# Refining a nanobody against a MYND-type domain-containing protein

Target, the MYND-type domain-containing protein from Tulosesus angulatus: MSDSEYYPECGMCFEAPGKQVCSGCHKARYCSRSCQERAWEIHIFKCNTTRKPKSYQLLVRDIAEDCISTNRKVLRDWGFDRCKTEREITYLFNVYVGTYKILDIPMKTLDQWRRSGVLFEELKKIHDGMPEEARGAYLPWLMKNKHILDPSPP

Starting nanobody: QVQLQESGGGLVQAGSSLRLACAATGSSDGSSLLGWYRQAPGKQRGMVAIINKDGRTAYADSVKGRFTISRDNAKNTVYLQMNSLKPEDTATYYCHAYYYDVRGGRIDAANYWGQGTQVTVSS

Modelled complex:
């Protein structure tokens, strides 16, 4: 077909023709590899695939459902098992909510920071780079509680 | 380099409306969080409203229901519609932009402030 062929819009950005299709399900359409990779955090739960969700993808689902999972991998990987109170659990969850939803940073990026041992340092850059009046309560709390994000014991 | 220029300030009577605009010039790749802050004489600067690239917003309690932040990504411009103005809204209003890019594996970020525009609300 010529360049004038119509495509449904991208299933991630909704701003461009979805010329690419997910090879796993052959249904979801994307304008770019970047949009496809960004969408995978949610699409994995809808795609006809045998792939097991990673803990960051489960955390994205928890954020979308506004409900902290009891999943042990999420609790271990993302620091919830090091929280001593429900208040600390809520604060930590809202750090991830703010980073993911307000700053629009992909959870896969936070997962790469976590696996590389730099998650706290990158969150500190965000904290220090924002005007004090825009920081809210959650990031400043985490800055005083670095141990929450320490790697899990072997 | 990014430069921010506010406009739309002025002197108005209580109950009036004003619309502030902040135009960004220069190039910046990646994502942004844009916002309006204000400082009255003798007070600390406070957040008024912020908006991300997808249009999610947050407001100070003192302006909820009266002020609306919006953005035009194509024009790199952020707006503050201020309705039902009160004398306590009198302040210098500053535009702020937090630009960040995570595509290099670590966050690379920069902050920019405008020089401010005066809003004065008489009783």
């Amino acid at each position: 077909m010529s360049d004038s062929e119509y495509y449904p819009e991208c299933g991630m950005c909704f701003e461009a023709p979805g010329k690419q299709v997910c090879s796993g399900c052959h249904k979801a359409r994307y304008c770019s590899r970047s949009c496809q990779e960004r969408a995978w955090e949610i699409h994995i739960f809808k795609c006809n695939t045998t792939r097991k969700p990673k803990s960051y993808q489960l955390l994205v689902r928890d954020i979308a459902e506004d409900c902290i999972s009891t999943n042990r991998k999420v609790l271990r990987d993302w620091g919830f098992d090091r929280c001593k109170t429900e208040r600390e659990i809520t604060y930590l969850f809202n750090v991830y909510v703010g980073t993911y939803k307000i700053l629009d940073i992909p959870m896969k990026t936070l997962d790469q920071w976590r696996r590389s041992g730099v998650l706290f340092e990158e969150l500190k850059k965000i904290h220090d780079g924002m005007p004090e009046e825009a920081r809210g309560a959650y990031l400043p709390w985490l800055m005083k509680n670095k141990h929450i994000l320490d790697p899990s014991p072997p | 380099q990014v430069q921010l220029q506010e406009s739309g300030g002025g002197l108005v009577q209580a109950g009036s409306s004003l619309r502030l605009a902040c135009a960004a010039t220069g190039s910046s790749d990646g994502s942004s969080l844009l916002g309006w802050y204000r400082q009255a004489p003798g007070k600390q600067r406070g957040m008024v409203a912020i908006i991300n690239k997808d249009g999610r917003t947050a407001y100070a309690d003192s302006v909820k229901g009266r002020f609306t932040i919006s953005r035009d990504n194509a024009k790199n411009t952020v707006y503050l519609q201020m309705n039902s103005l009160k004398p306590e809204d009198t302040a210098t209003y500053y535009c702020h932009a937090y630009y960040y890019d995570v595509r290099g594996g670590r966050i690379d970020a920069a902050n920019y402030w405008g020089q401010g525009t005066q809003v004065t609300v008489s009783s």

The target site spans helices bearing Lys101, Ile102, Leu103, Trp113, Glu122, Lys125, Ile126 and Glu133, and loops bearing Asp104, Ile105, Met130 and Pro131. The nanobody meets it with CDR2, CDR3 and part of its framework.

All structures and effects here are computed predictions, not measurements. Numbering is sequential along each chain, not by an antibody scheme. Replaced residues are the binder's, and their partners are the target's.

## L33M + R56M + Y100Q

Problem: Leu33 (CDR1) and Arg56 (CDR2) graze the Ile102 region. Tyr100 (CDR3) lies against Leu103 and Ile105, hydrogen-bonding to the Leu103 backbone. Would this variant be preferred over the starting design?

Solution: No, its predicted binding is far weaker. Met33 reaches Leu103 and Met130, and Met56 meets Lys101. Gln100 keeps the hydrogen bond but loses the packing against Leu103, possibly part of the cost.

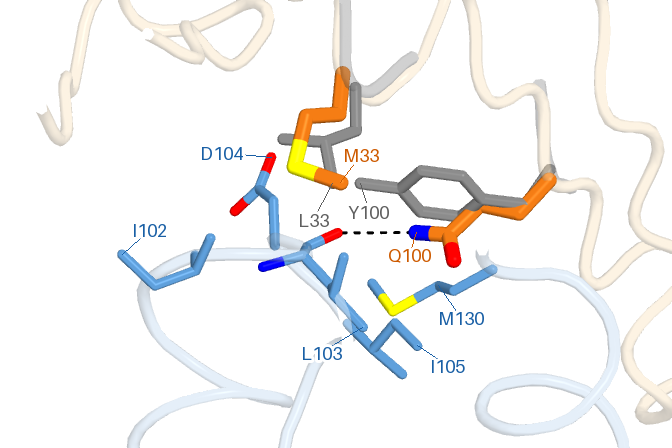
Y100Q and L33M near target Leu103, Ile105 and Met130, with old side chains gray, new ones orange and target residues blue. Throughout, dashed lines are the polar contacts of just the one model drawn; only those that persist from model to model count as bonds in the text.

## Y100R

Problem: Arginine replaces the Tyr100 ring beside Leu103 and Ile105. What does this do to predicted binding?

Solution: It weakens it greatly. Arg100 hydrogen-bonds to the Leu103 and Asp104 backbones but gives up the ring's hydrophobic contacts. A charged group probably suits this nonpolar patch poorly.

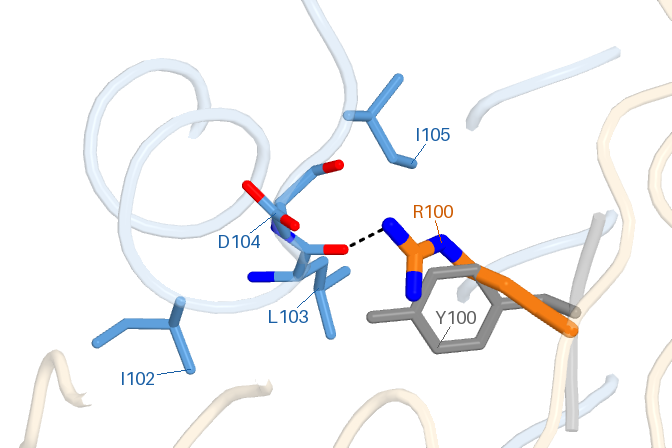
Y100R beside target Leu103, Asp104 and Ile105.

## R56V + R106S + I107V

Problem: Arg56 brushes Lys101 and Ile102. In CDR3, Arg106 touches Val118 and salt-bridges Glu122 near the like-charged Lys125, while Ile107 nestles against Trp113, Lys125 and Ile126. Is this variant predicted to bind worse?

Solution: Yes, worse. Ser106 trades the salt bridge for hydrogen bonds to Glu122 and Lys125, Val107 keeps the same partners, and Val56 only skims Ile102. Binder Tyr37 and Tyr98 lose Pro131 and Gly129 respectively, but no single replacement can be blamed.

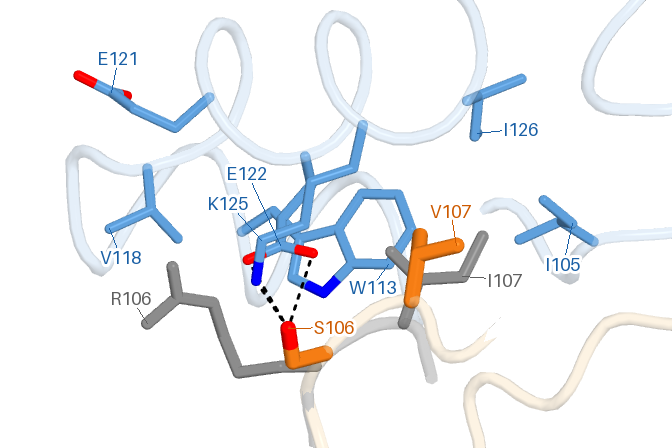
I107V and R106S near target Trp113, Glu122, Lys125 and Ile126.

## D54K

Problem: Asp54 in CDR2 sits near Asp104, another negative charge. With lysine there, would predicted binding get stronger?

Solution: Yes, and this becomes the best design so far. Lys54 forms a salt bridge with Asp104. Turning repulsion into attraction apparently outweighs having the target's positive Arg38 nearby.

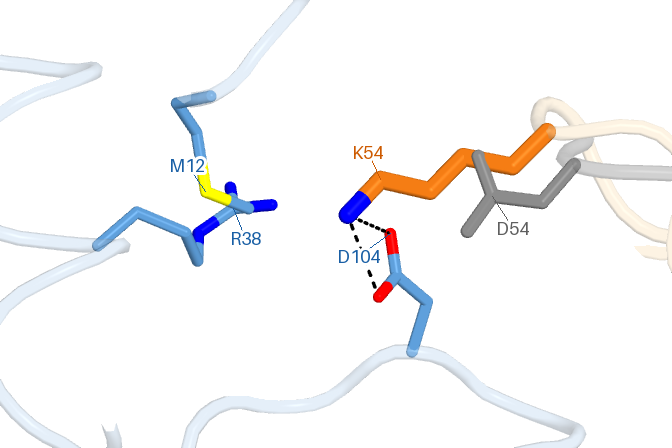
D54K with target Arg38 and Asp104.

## N52R + Y98D + G105Y

Problem: Asn52 (CDR2) hydrogen-bonds to the Lys101 and Ile102 backbones. In CDR3, Tyr98 touches Leu103 and Gly129, and the Gly105 backbone bonds to target Trp113. Would this variant be preferred over the D54K design?

Solution: No, it is predicted to bind far worse, and cannot be placed reliably. Lost hydrogen bonds, a charge beside Leu103 or crowding at position 105 could each contribute.

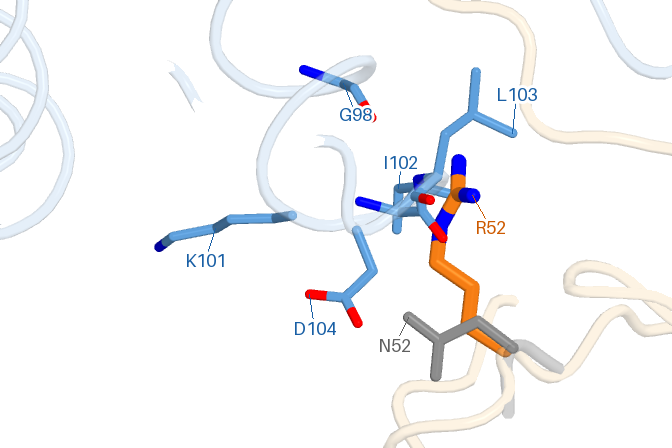
N52R laid onto the earlier pose, near target Lys101 and Ile102.

## Y100L

Problem: Tyr100 still contacts Leu103 and Ile105 and bonds to the Leu103 backbone. What does leucine here do to predicted binding?

Solution: Nothing notable, so it is not kept. Leu100 loses the hydrogen bond but stays against Leu103, while binder Tyr98 gains a bond to the Ile126 backbone. Set beside glutamine and arginine, this suggests nonpolar character matters more here than hydrogen bonding.

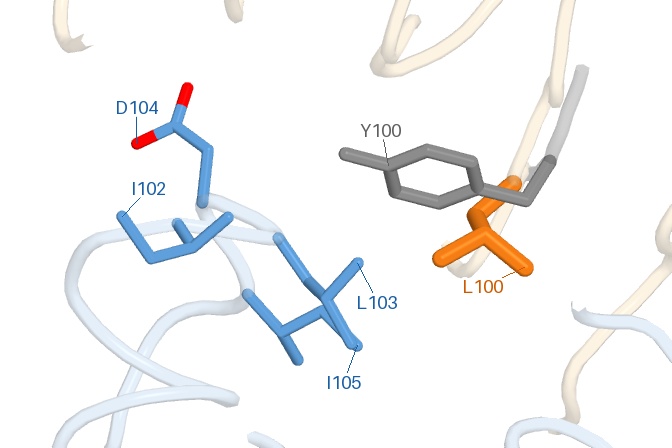
Y100L beside target Leu103 and Ile105.

## Y98N + R106P + I107R

Problem: Tyr98 rests on Leu103 and Gly129, Arg106 pairs with Glu122, and Ile107 lies against Trp113, Lys125 and Ile126. Is this variant expected to bind worse?

Solution: Yes, far worse, with no dependable binding arrangement. Proline may distort CDR3, Arg107 may be repelled by Lys125, and Asn98 lacks the ring's surface.

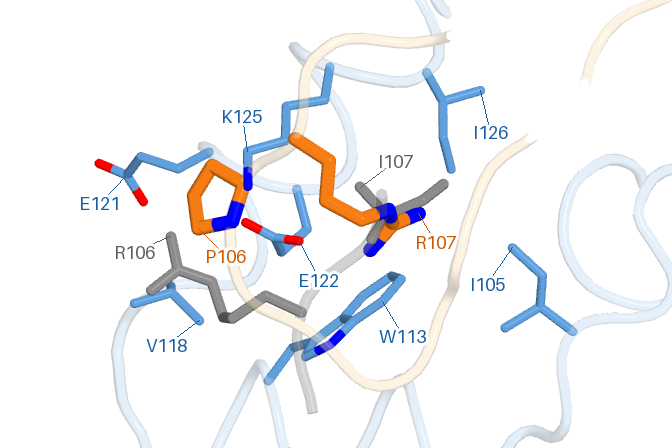
R106P and I107R laid onto the earlier pose, near target Trp113, Glu122 and Lys125.

## A58V + R106S + N111S

Problem: Ala58 (CDR2) has no stable partner, Arg106 salt-bridges Glu122, and Asn111 (CDR3) bonds to the Gly129 backbone. With these replacements, would predicted binding strengthen?

Solution: Yes, and all three are carried forward. Val58 reaches Ile102, Ser106 hydrogen-bonds to Glu122 and Lys125, and Ser111 only grazes Gly129. Added hydrophobic contact and less repulsion from Lys125 may both help, though R106S also appeared in a losing variant.

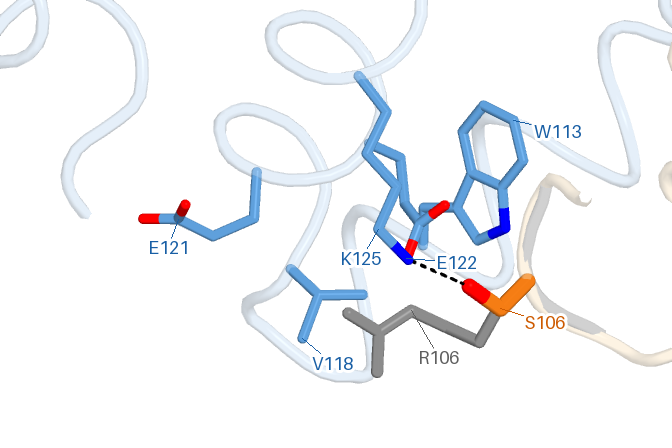
R106S with target Glu122 and Lys125.

## V102I + I107K + S111R

Problem: Val102 (CDR3) touches Ile105, Thr109 and Trp113. Ile107 adjoins Lys125 and Ile126, and Ser111 skims Gly129. Would this variant be preferred over the best design so far?

Solution: No, predicted binding is far weaker and the placement uncertain. A positive charge at 107 is again suspect, but is not isolated.

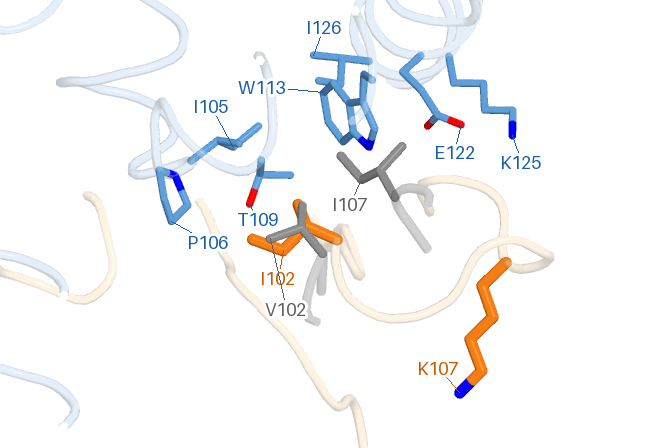
V102I and I107K near target Thr109, Trp113 and Lys125.

## I107T

Problem: Ile107 contacts Trp113, Lys125 and Ile126, and its backbone bonds to Glu122. What does threonine do to predicted binding?

Solution: Binding holds steady in the prediction, and isoleucine stays. Thr107 lets go of Trp113 and Ile126 but adds a side-chain hydrogen bond to Glu122, which may compensate.

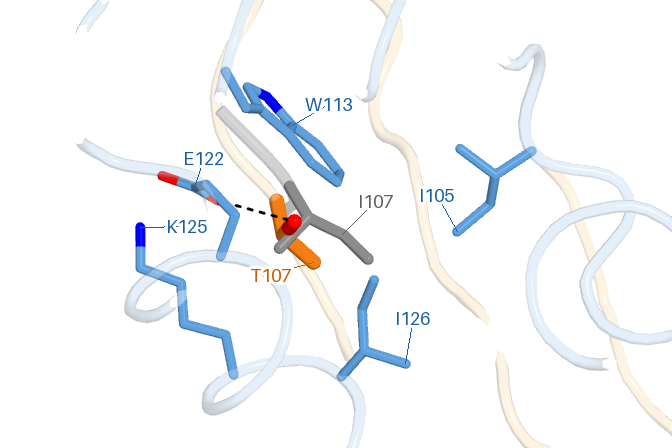
I107T among target Trp113, Glu122, Lys125 and Ile126.

## V102N + G105M + S106T

Problem: Val102 and Gly105 both engage target Trp113, and Ser106 bonds to Glu122 and Lys125. Is this variant predicted to bind worse?

Solution: Yes, much worse, and no trustworthy complex emerges. Asparagine may suit Val102's largely nonpolar surroundings poorly, or the loop may need glycine's flexibility.

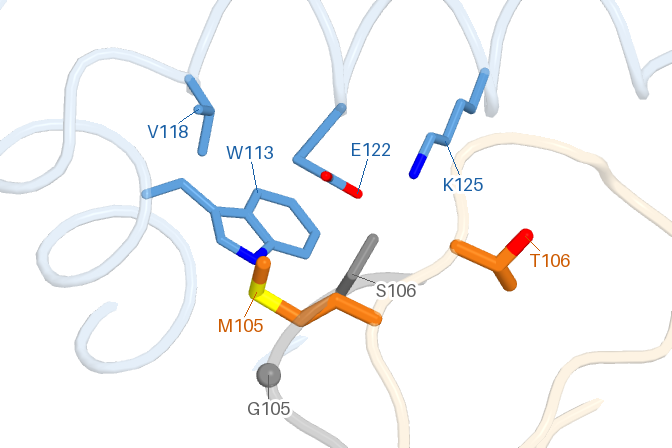
G105M and S106T laid onto the earlier pose, near target Trp113, Glu122 and Lys125.

## K54E + R56K + G105F

Problem: Lys54 pairs with Asp104, Arg56 leans on Lys101 and Ile102, and Gly105 bonds to target Trp113. Would these replacements strengthen predicted binding?

Solution: No, it would weaken sharply, leaving the binder's position unresolved. Glu54 presumably restores the repulsion with Asp104, and Phe105 may crowd the loop.

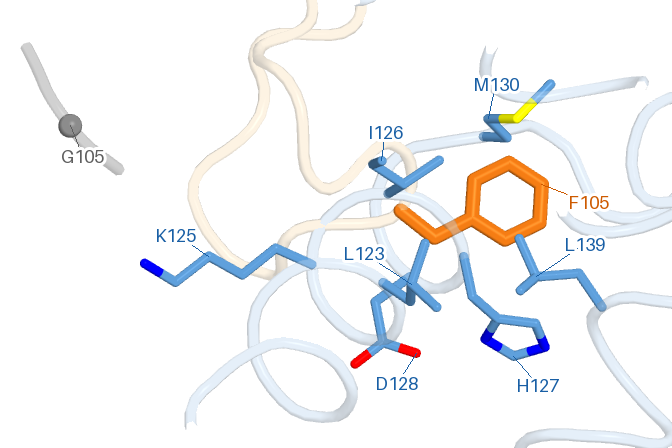
G105F laid onto the earlier pose, with target Lys125, Ile126 and Met130.

## G105A + I107V + S111L

Problem: Gly105 and Ile107 both meet target Trp113, while Ser111 brushes Gly129. Would this variant be preferred over the best design so far?

Solution: No, its computed binding is far weaker. Ala105 keeps the backbone bond, and Val107 loses its contact with Lys125. Leu111 reaches Met130 and Pro131, perhaps displacing the framework, since binder Tyr37 loses Pro131 and Met47 loses Glu133.

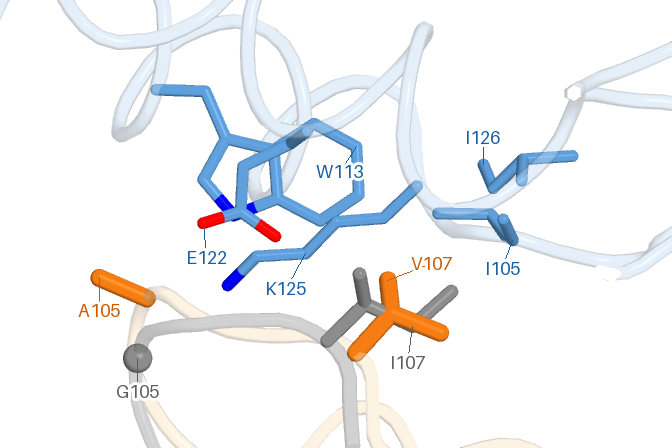
I107V and G105A near target Trp113, Lys125 and Ile126.

## I50T

Problem: Ile50 in CDR2 makes only glancing contact with Ile102. What does threonine do to predicted binding?

Solution: It weakens it greatly, and the complex becomes uncertain. So slight a contact does not explain this; Ile50 may support the binder's own surface.

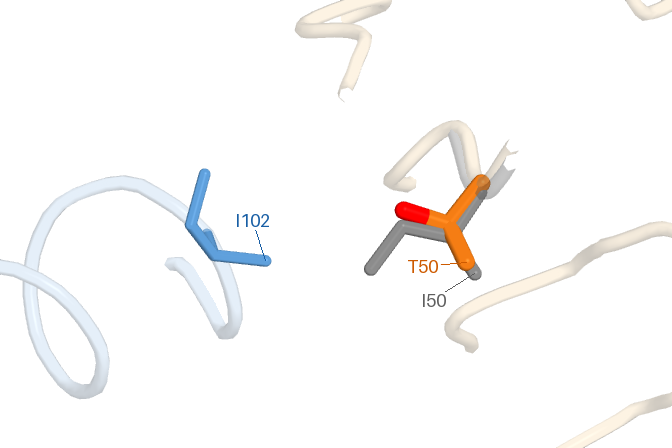
I50T laid onto the earlier pose, beside target Ile102.

## S31R + Y100L + A109V

Problem: Ser31 (CDR1) and Ala109 (CDR3) have no stable partners, and Tyr100 touches Leu103 and bonds to its backbone. Is this variant predicted to bind worse?

Solution: No, better, and all three are kept. Arg31 bonds to the Asp104 backbone and lies against Pro106. Leu100 lightly touches Leu103, Ile105 and Ile126, and Val109 grazes Lys125 and Gly129. Y100L alone was neutral earlier, so Arg31 is a plausible but unproven source of the gain.

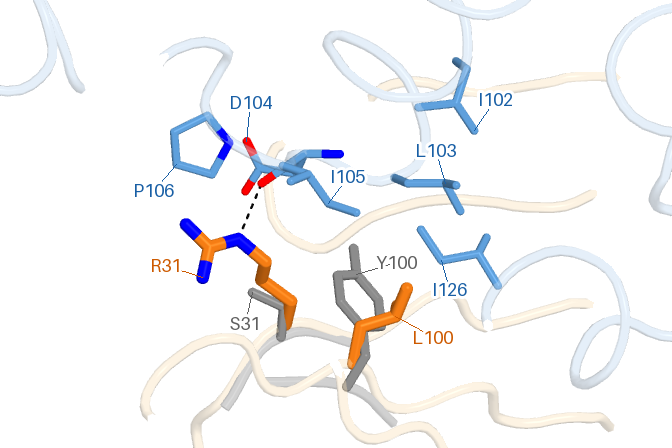
Y100L and S31R near target Leu103, Asp104 and Pro106.

## R31I + V102G + S106L

Problem: Arg31 holds Asp104 and Pro106, Val102 touches Thr109 and Trp113, and Ser106 bonds to Glu122 and Lys125. Would these replacements strengthen predicted binding?

Solution: No, it would weaken greatly. The binder shifts, and none of the new residues finds a steady partner. Binder Arg56 gains a salt bridge with Asp104, apparently too little to offset the lost anchors.

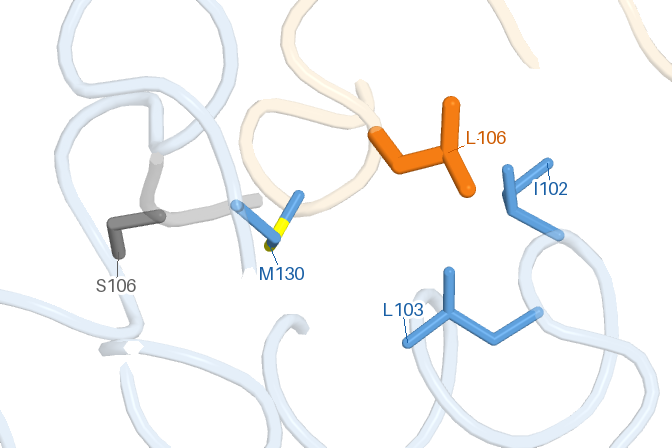
S106L with the old binder laid onto the new pose, alongside target Ile102, Leu103 and Met130.

## The resulting design

The overall best carries S31R + D54K + A58V + Y100L + R106S + A109V + N111S. It is predicted to bind far better than the start, with a confidently modelled interface.

Final sequence: QVQLQESGGGLVQAGSSLRLACAATGSSDGRSLLGWYRQAPGKQRGMVAIINKKGRTVYADSVKGRFTISRDNAKNTVYLQMNSLKPEDTATYYCHAYYLDVRGGSIDVASYWGQGTQVTVSS

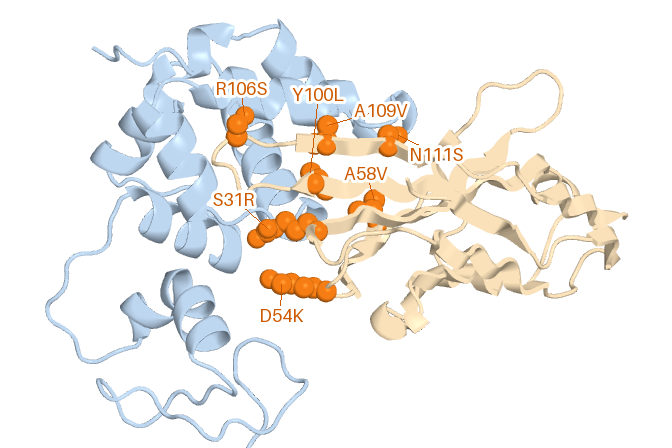
The final complex, with the target pale blue, the binder pale orange and changed side chains as orange spheres.

## What this target wants

Around target Asp104, the predictions favor lysine at binder position 54 and, less certainly, arginine at 31. The Ile102 and Leu103 patch suits nonpolar residues: Ile50, Val58, and leucine or tyrosine at 100, with binder Asn52 bonding to the target backbone.

Near target Trp113, Glu122 and Lys125, they favor Val102, Gly105, a small hydrogen-bonding Ser106, and isoleucine or threonine at 107. Binder Tyr98 meets Gly129 and Met130, while binder Tyr37, Arg45, Met47, His96 and Trp113 cover Pro131 and Glu133.

The predictions disfavor an acid at 54, arginine at 100 and threonine at 50. Positive charge at 107 and any replacement of Tyr98, Val102 or Gly105 also look risky, though these were only tried in combinations.